# Mutations in a minibinder against trigger factor

The target was the FKBP-type PPIase domain of trigger factor from *Dehalococcoides mccartyi*.

Target sequence: GDMLLMQVESTLNGEPYLNREDMQYSVREEAIYPAPGFGDCLVDMVAGEPKEFSIVFPEDHARAELAGKTAAFKVTVREIKEEKLP

Starting binder: NRARNRGERMRRENLTPKQRILLRLIIRALNRLQDLIESAARRGRRSREVRRLRDYLYKLADEFYGNPSESIQESVERRLRRLIARVRAAQ

In silico complex, binder last:
């Protein structure tokens, strides 16, 4: 899929989780990292517009410290590589 | 109207050509590992093993995204490659 350069701010049950100024990320369906389904939340984003969303980790998640918790994300796409921007 | 390649002084401007290659290889390897893990889960591999593999995927991704120096990138790429080979051999 497409490669994004993005700013990510997030909390996990109110505590800092993943916070990056310039994270390079390959969008894919049903992404596992940083939270299940994260890539699906990025669909149709355009550069410069922030999007906020939350993902609840399943109770049986592979990492016990994440299981059952809610990750709240705020993502701003800075650049889209190998995708056409109108 | 210069596109928006600039952005953020980011950090990507500081990558060597080798680091840029490693970045792409690692991201592709993470995707491949996820595919293998989900395929194993669909084939009825024991859920304990699938959970362990998912946990290791998270660990490697955290290391990669957390502080990707060239030496960390080389270590993560090598460990991903070896893990993928092991998962494929266990099919």

Every structure and outcome here came from computation, not from a laboratory measurement.

## L57R

In the starting design, the first lead, L57 on binder helix 2 rested against target I32. Replacing it with arginine was predicted to impair binding severely. No reliable bound arrangement emerged, so the reason is an inference: a long, charged side chain probably made a poor partner for a nonpolar isoleucine.

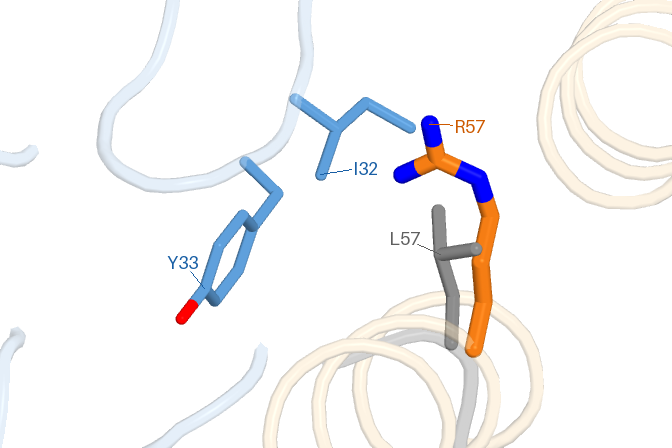
L57R near target I32 and Y33, with the old side chain in gray, the new one in orange and target residues in blue. The close-ups each come from a single predicted structure, whose polar contacts are dashed; the description keeps to bonds found in a majority of the models.

## Q34I

Binder Q34, on helix 1, lay against target R28, A31 and I32 and hydrogen-bonded to the target backbone at E30 and I32. Isoleucine greatly impaired predicted binding and left the binder's placement uncertain. Its side chain cannot form hydrogen bonds, which suggests that the glutamine amide helped anchor this helix.

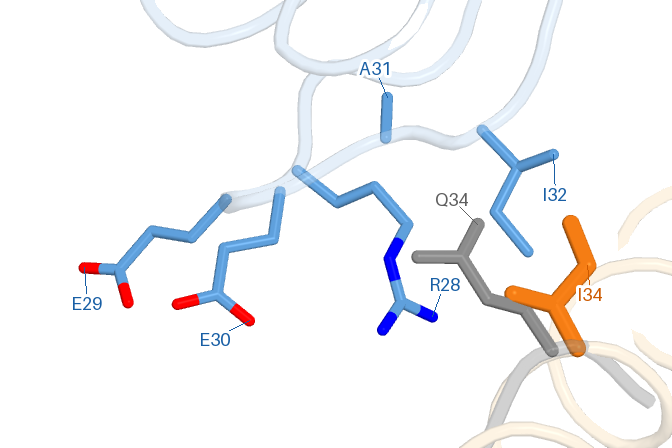
Q34I beside the target stretch from R28 to I32.

## D35N

On helix 1, binder D35 formed a salt bridge with target R28. The change to asparagine was predicted to impair binding, and its contacts could not be assigned with confidence. Asparagine is about the size of aspartate but neutral, so the missing charge was the likely cause.

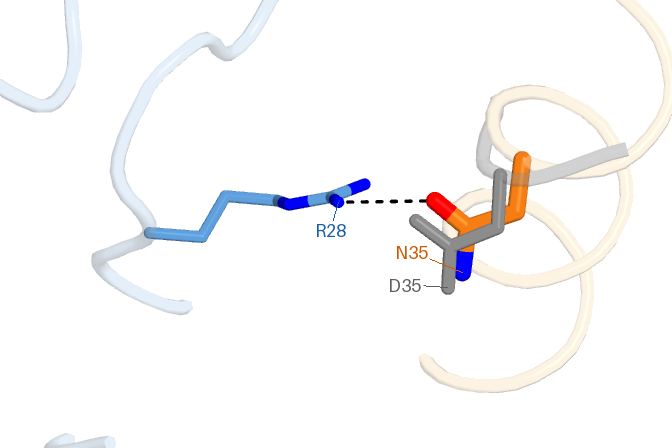
D35N with target R28.

## R51Y

From helix 2, binder R51 hydrogen-bonded to the backbone of target D60 and leaned on target A62. Tyrosine impaired predicted binding, yielding no dependable complex. A rigid ring may have been unable to reach that backbone as the flexible arginine did.

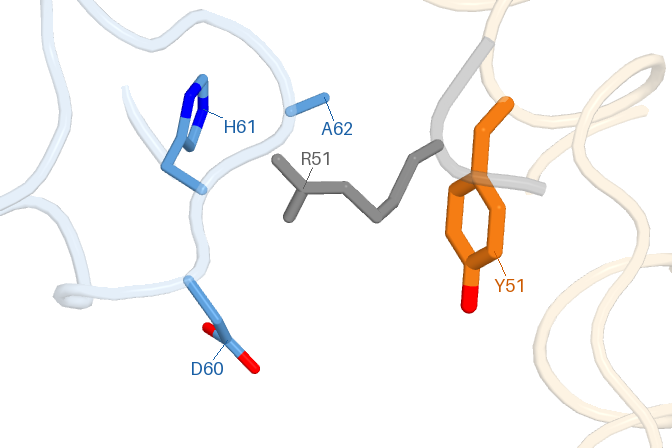
R51Y next to target D60, H61 and A62.

## D62L

Binder D62, on helix 2, both touched and hydrogen-bonded to target Y33. With leucine there, predicted binding fell sharply, and the binder could not be placed reliably. Leucine can lie against a ring but has no polar tip, so the hydrogen bond probably mattered.

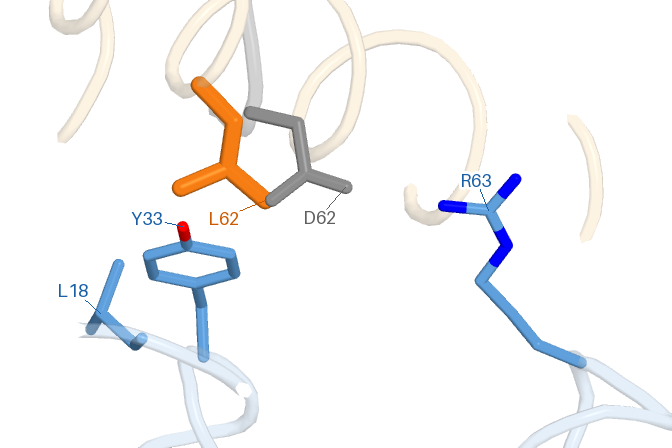
D62L among target L18, Y33 and R63.

## R51M

This candidate put methionine in place of binder R51, the helix 2 contact with target D60 and A62. It was predicted to impair binding greatly and gave no trustworthy arrangement. Methionine is long and flexible, so reach alone seemed insufficient without arginine's charged, hydrogen-donating end.

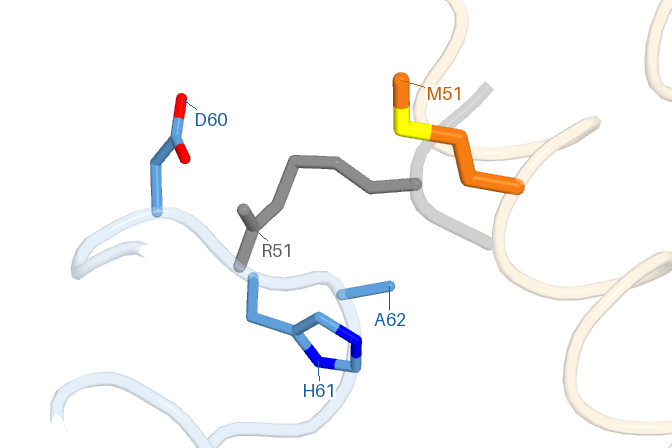
R51M alongside target D60, H61 and A62.

## E38P

Binder E38, on helix 1, only grazed target I32. Proline brought a large drop in predicted binding, with the new contacts uncertain. So faint an original contact hardly explains this. More likely, proline distorted the helix near Q34 and D35, since it lacks the backbone NH that helical hydrogen bonding needs.

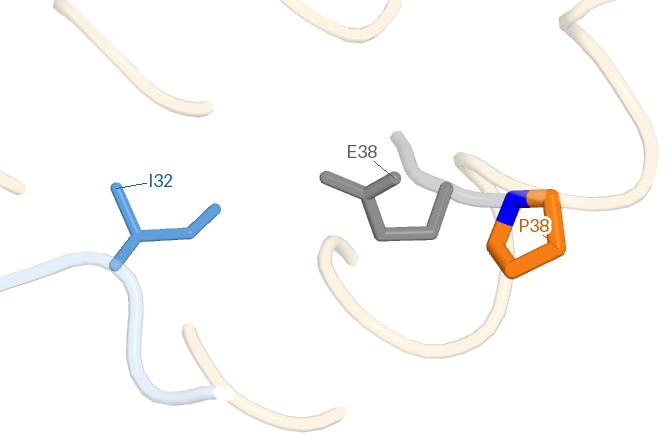
E38P near target I32.

## D55A

On helix 2, binder D55 made a salt bridge with target R63. Trimming it to alanine was predicted to improve binding, and this candidate became the current lead.

A55 settled against target A62. Elsewhere, binder R28 paired with target E83, binder Q34 hydrogen-bonded to target R28, and binder R54 met target I32. Hydrogen bonds from binder Q34 and Y58 to the target I32 backbone disappeared, as did one from Y58 to target H61. A small, helix-favoring residue may have let the surfaces fit better, showing that a modelled salt bridge is not always worth keeping.

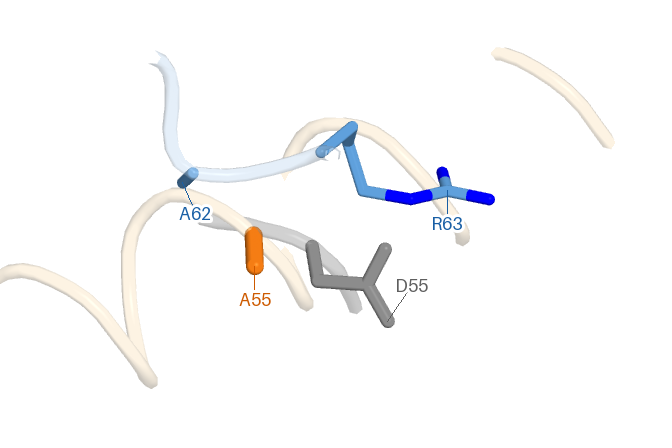
D55A with target A62 and R63.

## E38N

With D55A carried forward, asparagine replaced binder E38, which still just brushed target I32 from helix 1. Predicted binding improved, making D55A+E38N the current lead.

N38 hydrogen-bonded to the backbone of target E30. Binder Q34 regained its bond to the target I32 backbone, and binder I37 met I32 too, although some contacts lapsed, including the salt bridge to target E83. The shorter, neutral amide probably suited this acidic target loop, since it can donate a hydrogen bond and brings no repelling charge.

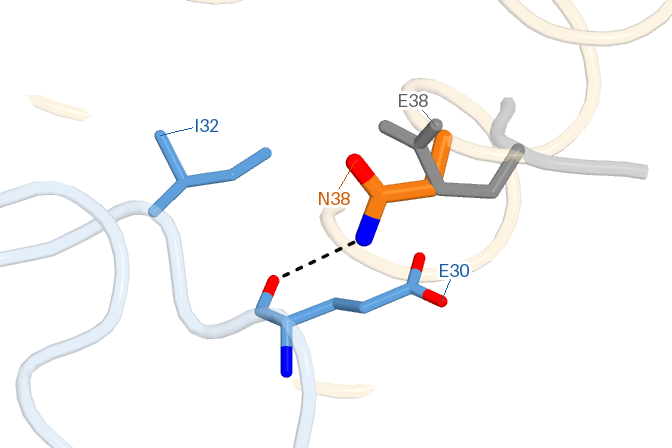
E38N beside target E30 and I32.

## R9Q

Binder R9 sat in a loop with no lasting hold on the target. Glutamine left predicted binding essentially unchanged and was not kept. It found no steady partner either, and the loss of contact between binder L23 and target Q24 had no evident cost.

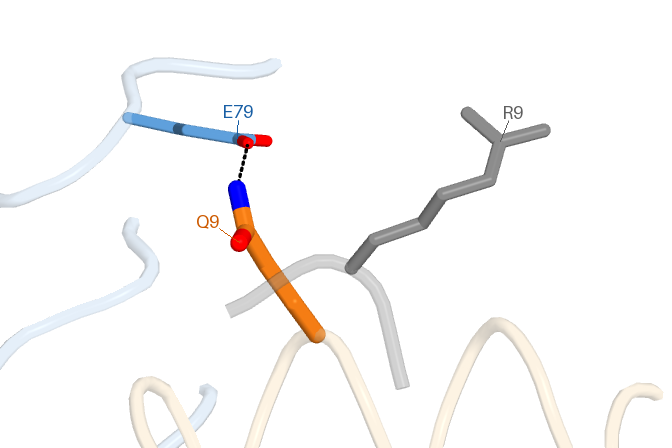
R9Q with target E79.

## Y58L

Binder Y58, on helix 2, nestled among target I32, Y33, P34, F57, H61, R63 and L66. In the current lead it hydrogen-bonded to target H61 and the backbone of I32 and P34. Leucine was predicted to impair binding drastically.

L58 merely skimmed target Y33, and the binder shifted, losing contacts with target Q24 and A62. Leucine apparently could replace neither the ring that filled this pocket nor the hydroxyl that bonded within it.

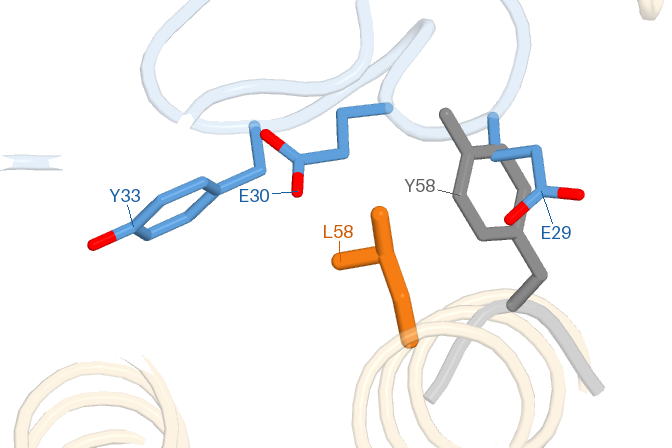
Y58L with target E29, E30 and Y33.

## R11V

The binder's loop residue R11 made only glancing contact with target D22 in the current lead. Valine made no appreciable difference to predicted binding. It had no persistent target contact, suggesting that the arginine had contributed little.

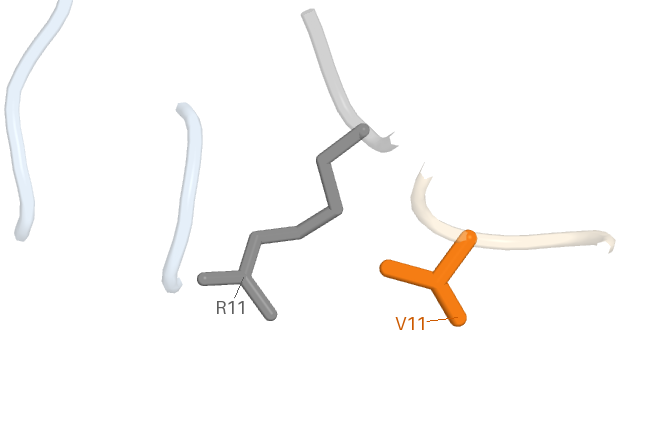
R11V, with no target residue close enough to be drawn.

## R11S

Serine was next to replace binder R11 and its faint contact with target D22. Predicted binding stayed about level. This small polar residue formed no stable contact, so size seemed unimportant here.

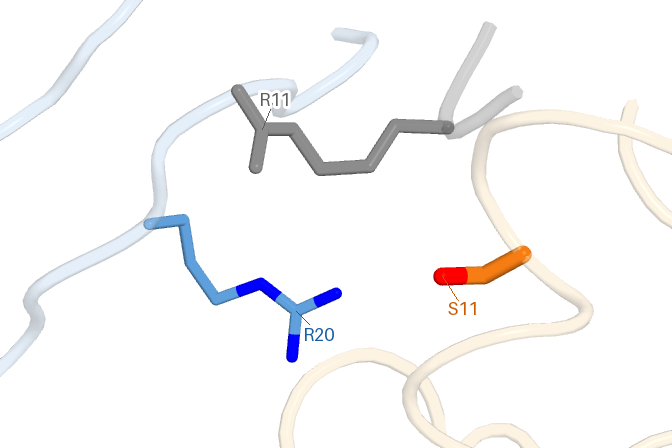
R11S with target R20.

## R11Y

Another candidate exchanged binder R11, at the fringe of target D22, for tyrosine. The prediction was again about the same, and the current lead kept its arginine. Y11 did not engage the target steadily, though binder R28 recovered its salt bridge to target E83. Tolerance of branched, polar and aromatic residues suggested a peripheral position.

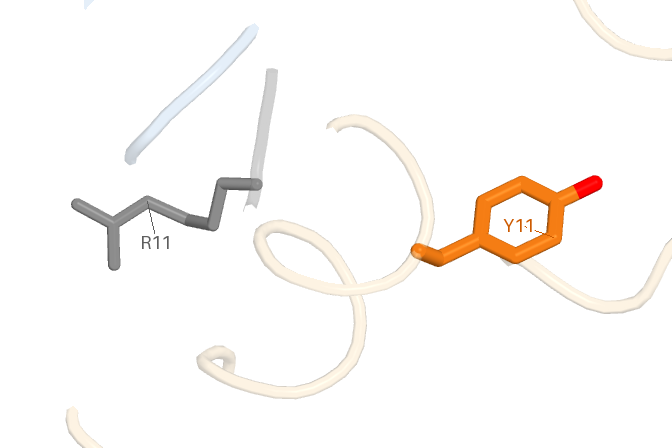
R11Y, with no target residue within drawing distance.

## R24P

Binder R24, on helix 1, scarcely reached target E83. Proline had little effect on predicted binding and was not carried forward. P24 had no regular target partner, while binder N38 gained contact with target I32. Perhaps this earlier part of the helix, farther from the hydrogen bonds around Q34, accommodated proline more easily than position 38.

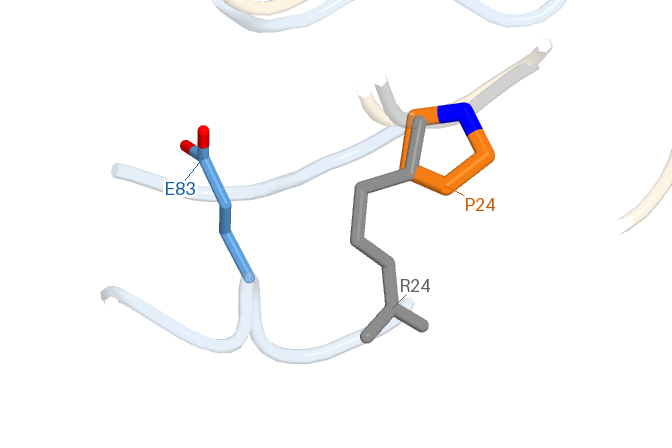
R24P near target E83.

## L57S

Here serine replaced binder L57, which lay against target I32 from helix 2. The mutation was predicted to impair binding heavily, and no convincing complex formed. With both a large charged residue and a small polar one faring badly, this position appeared to need nonpolar bulk.

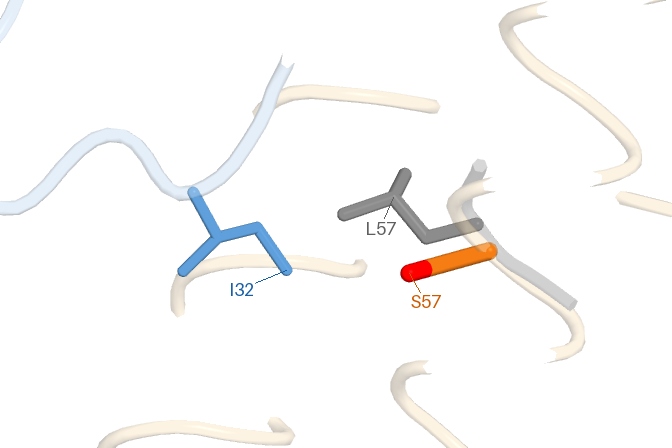
L57S beside target I32.

## L23H

On helix 1, binder L23 rested on target Q24. Histidine neither improved nor impaired predicted binding noticeably, so the current lead stood. H23 touched Q24 only lightly, implying that close packing there was dispensable.

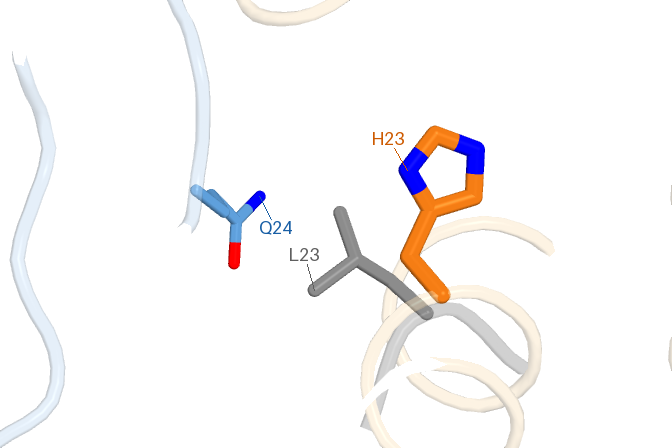
L23H next to target Q24.

## R51F

In the current lead, binder R51 on helix 2 hydrogen-bonded to the backbone of target D60 and H61 and contacted target A62. Phenylalanine strongly impaired predicted binding, leaving the interface unresolved. Like tyrosine and methionine, it lacks the guanidinium group that probably held this target loop.

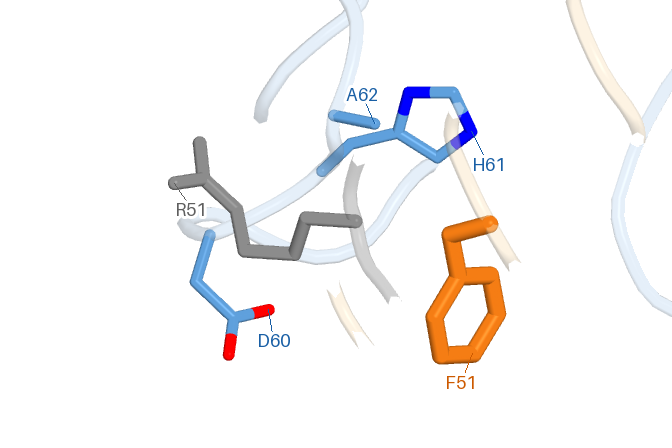
R51F near target D60, H61 and A62.

## R12V+R54I

This candidate changed binder R12, a loop residue lying on target L5, and binder R54, a helix 2 residue against target I32. Together the mutations were predicted to improve binding, and both joined the current lead.

V12 kept the contact with target L5, while I54 rested on target A62. Binder L57 reached target Y33, and binder Q34 took over from N31 in packing against target R28. Binder E13 also came near the like-charged target D22. Compact hydrophobic residues plausibly matched L5 and A62 well, but neither mutation was tried alone, so neither can be given the credit.

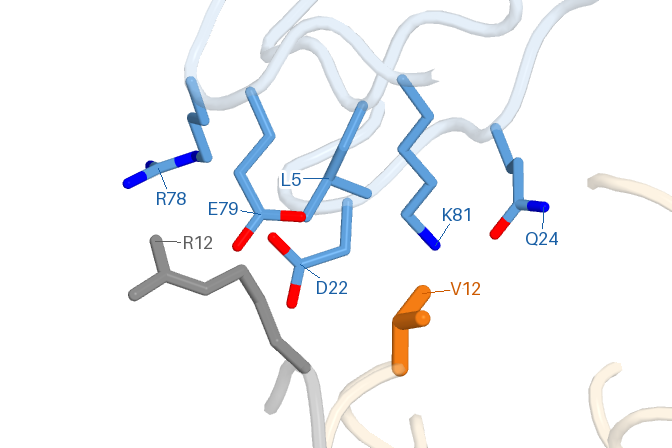
R12V among target L5, D22, Q24, R78, E79 and K81.

## The design with R12V+E38N+R54I+D55A

The best design overall carried these four mutations. It was predicted to bind far better than the start, with a confidently modelled interface.

Final binder: NRARNRGERMRVENLTPKQRILLRLIIRALNRLQDLINSAARRGRRSREVRRLIAYLYKLADEFYGNPSESIQESVERRLRRLIARVRAAQ

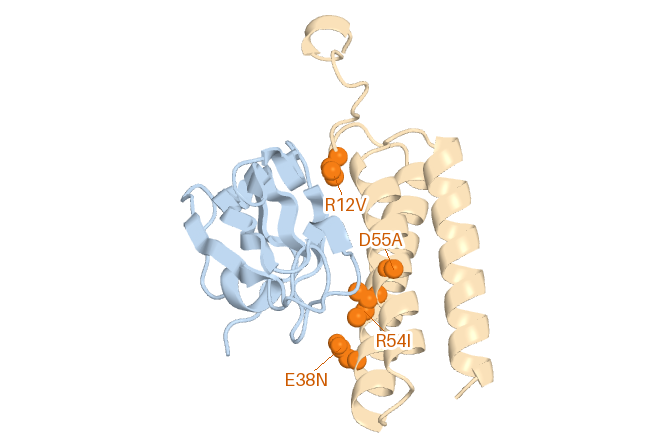
The whole final complex, with the target in pale blue, the binder in pale orange and the side chains changed from the start as orange spheres.

## What this target wants from a binder

The predictions favored a nonpolar core around target I32 and Y33. On binder helix 2, that meant tyrosine at 58, both filling its pocket and hydrogen-bonding there, and a hydrophobic residue such as leucine at 57. Binder I37, A61 and Y65 also covered this patch, but were never varied.

Around the core, the predictions favored specific polar partners. Binder Q34, N38 and R51 hydrogen-bonded to the backbone of target loops. Binder D35 paired with target R28, and binder D62 bonded to target Y33 and, in the final design, R63. Facing target A62, alanine was preferred to aspartate at binder position 55, while isoleucine at 54 was supported only together with valine at 12.

Binder positions 9, 11, 23 and 24 tolerated the mutations tried. The changes to avoid were charged or polar residues at 57, leucine at 58, hydrophobic or aromatic replacements at 51, nonpolar ones at 34 and 62, loss of the negative charge at 35, and proline at 38.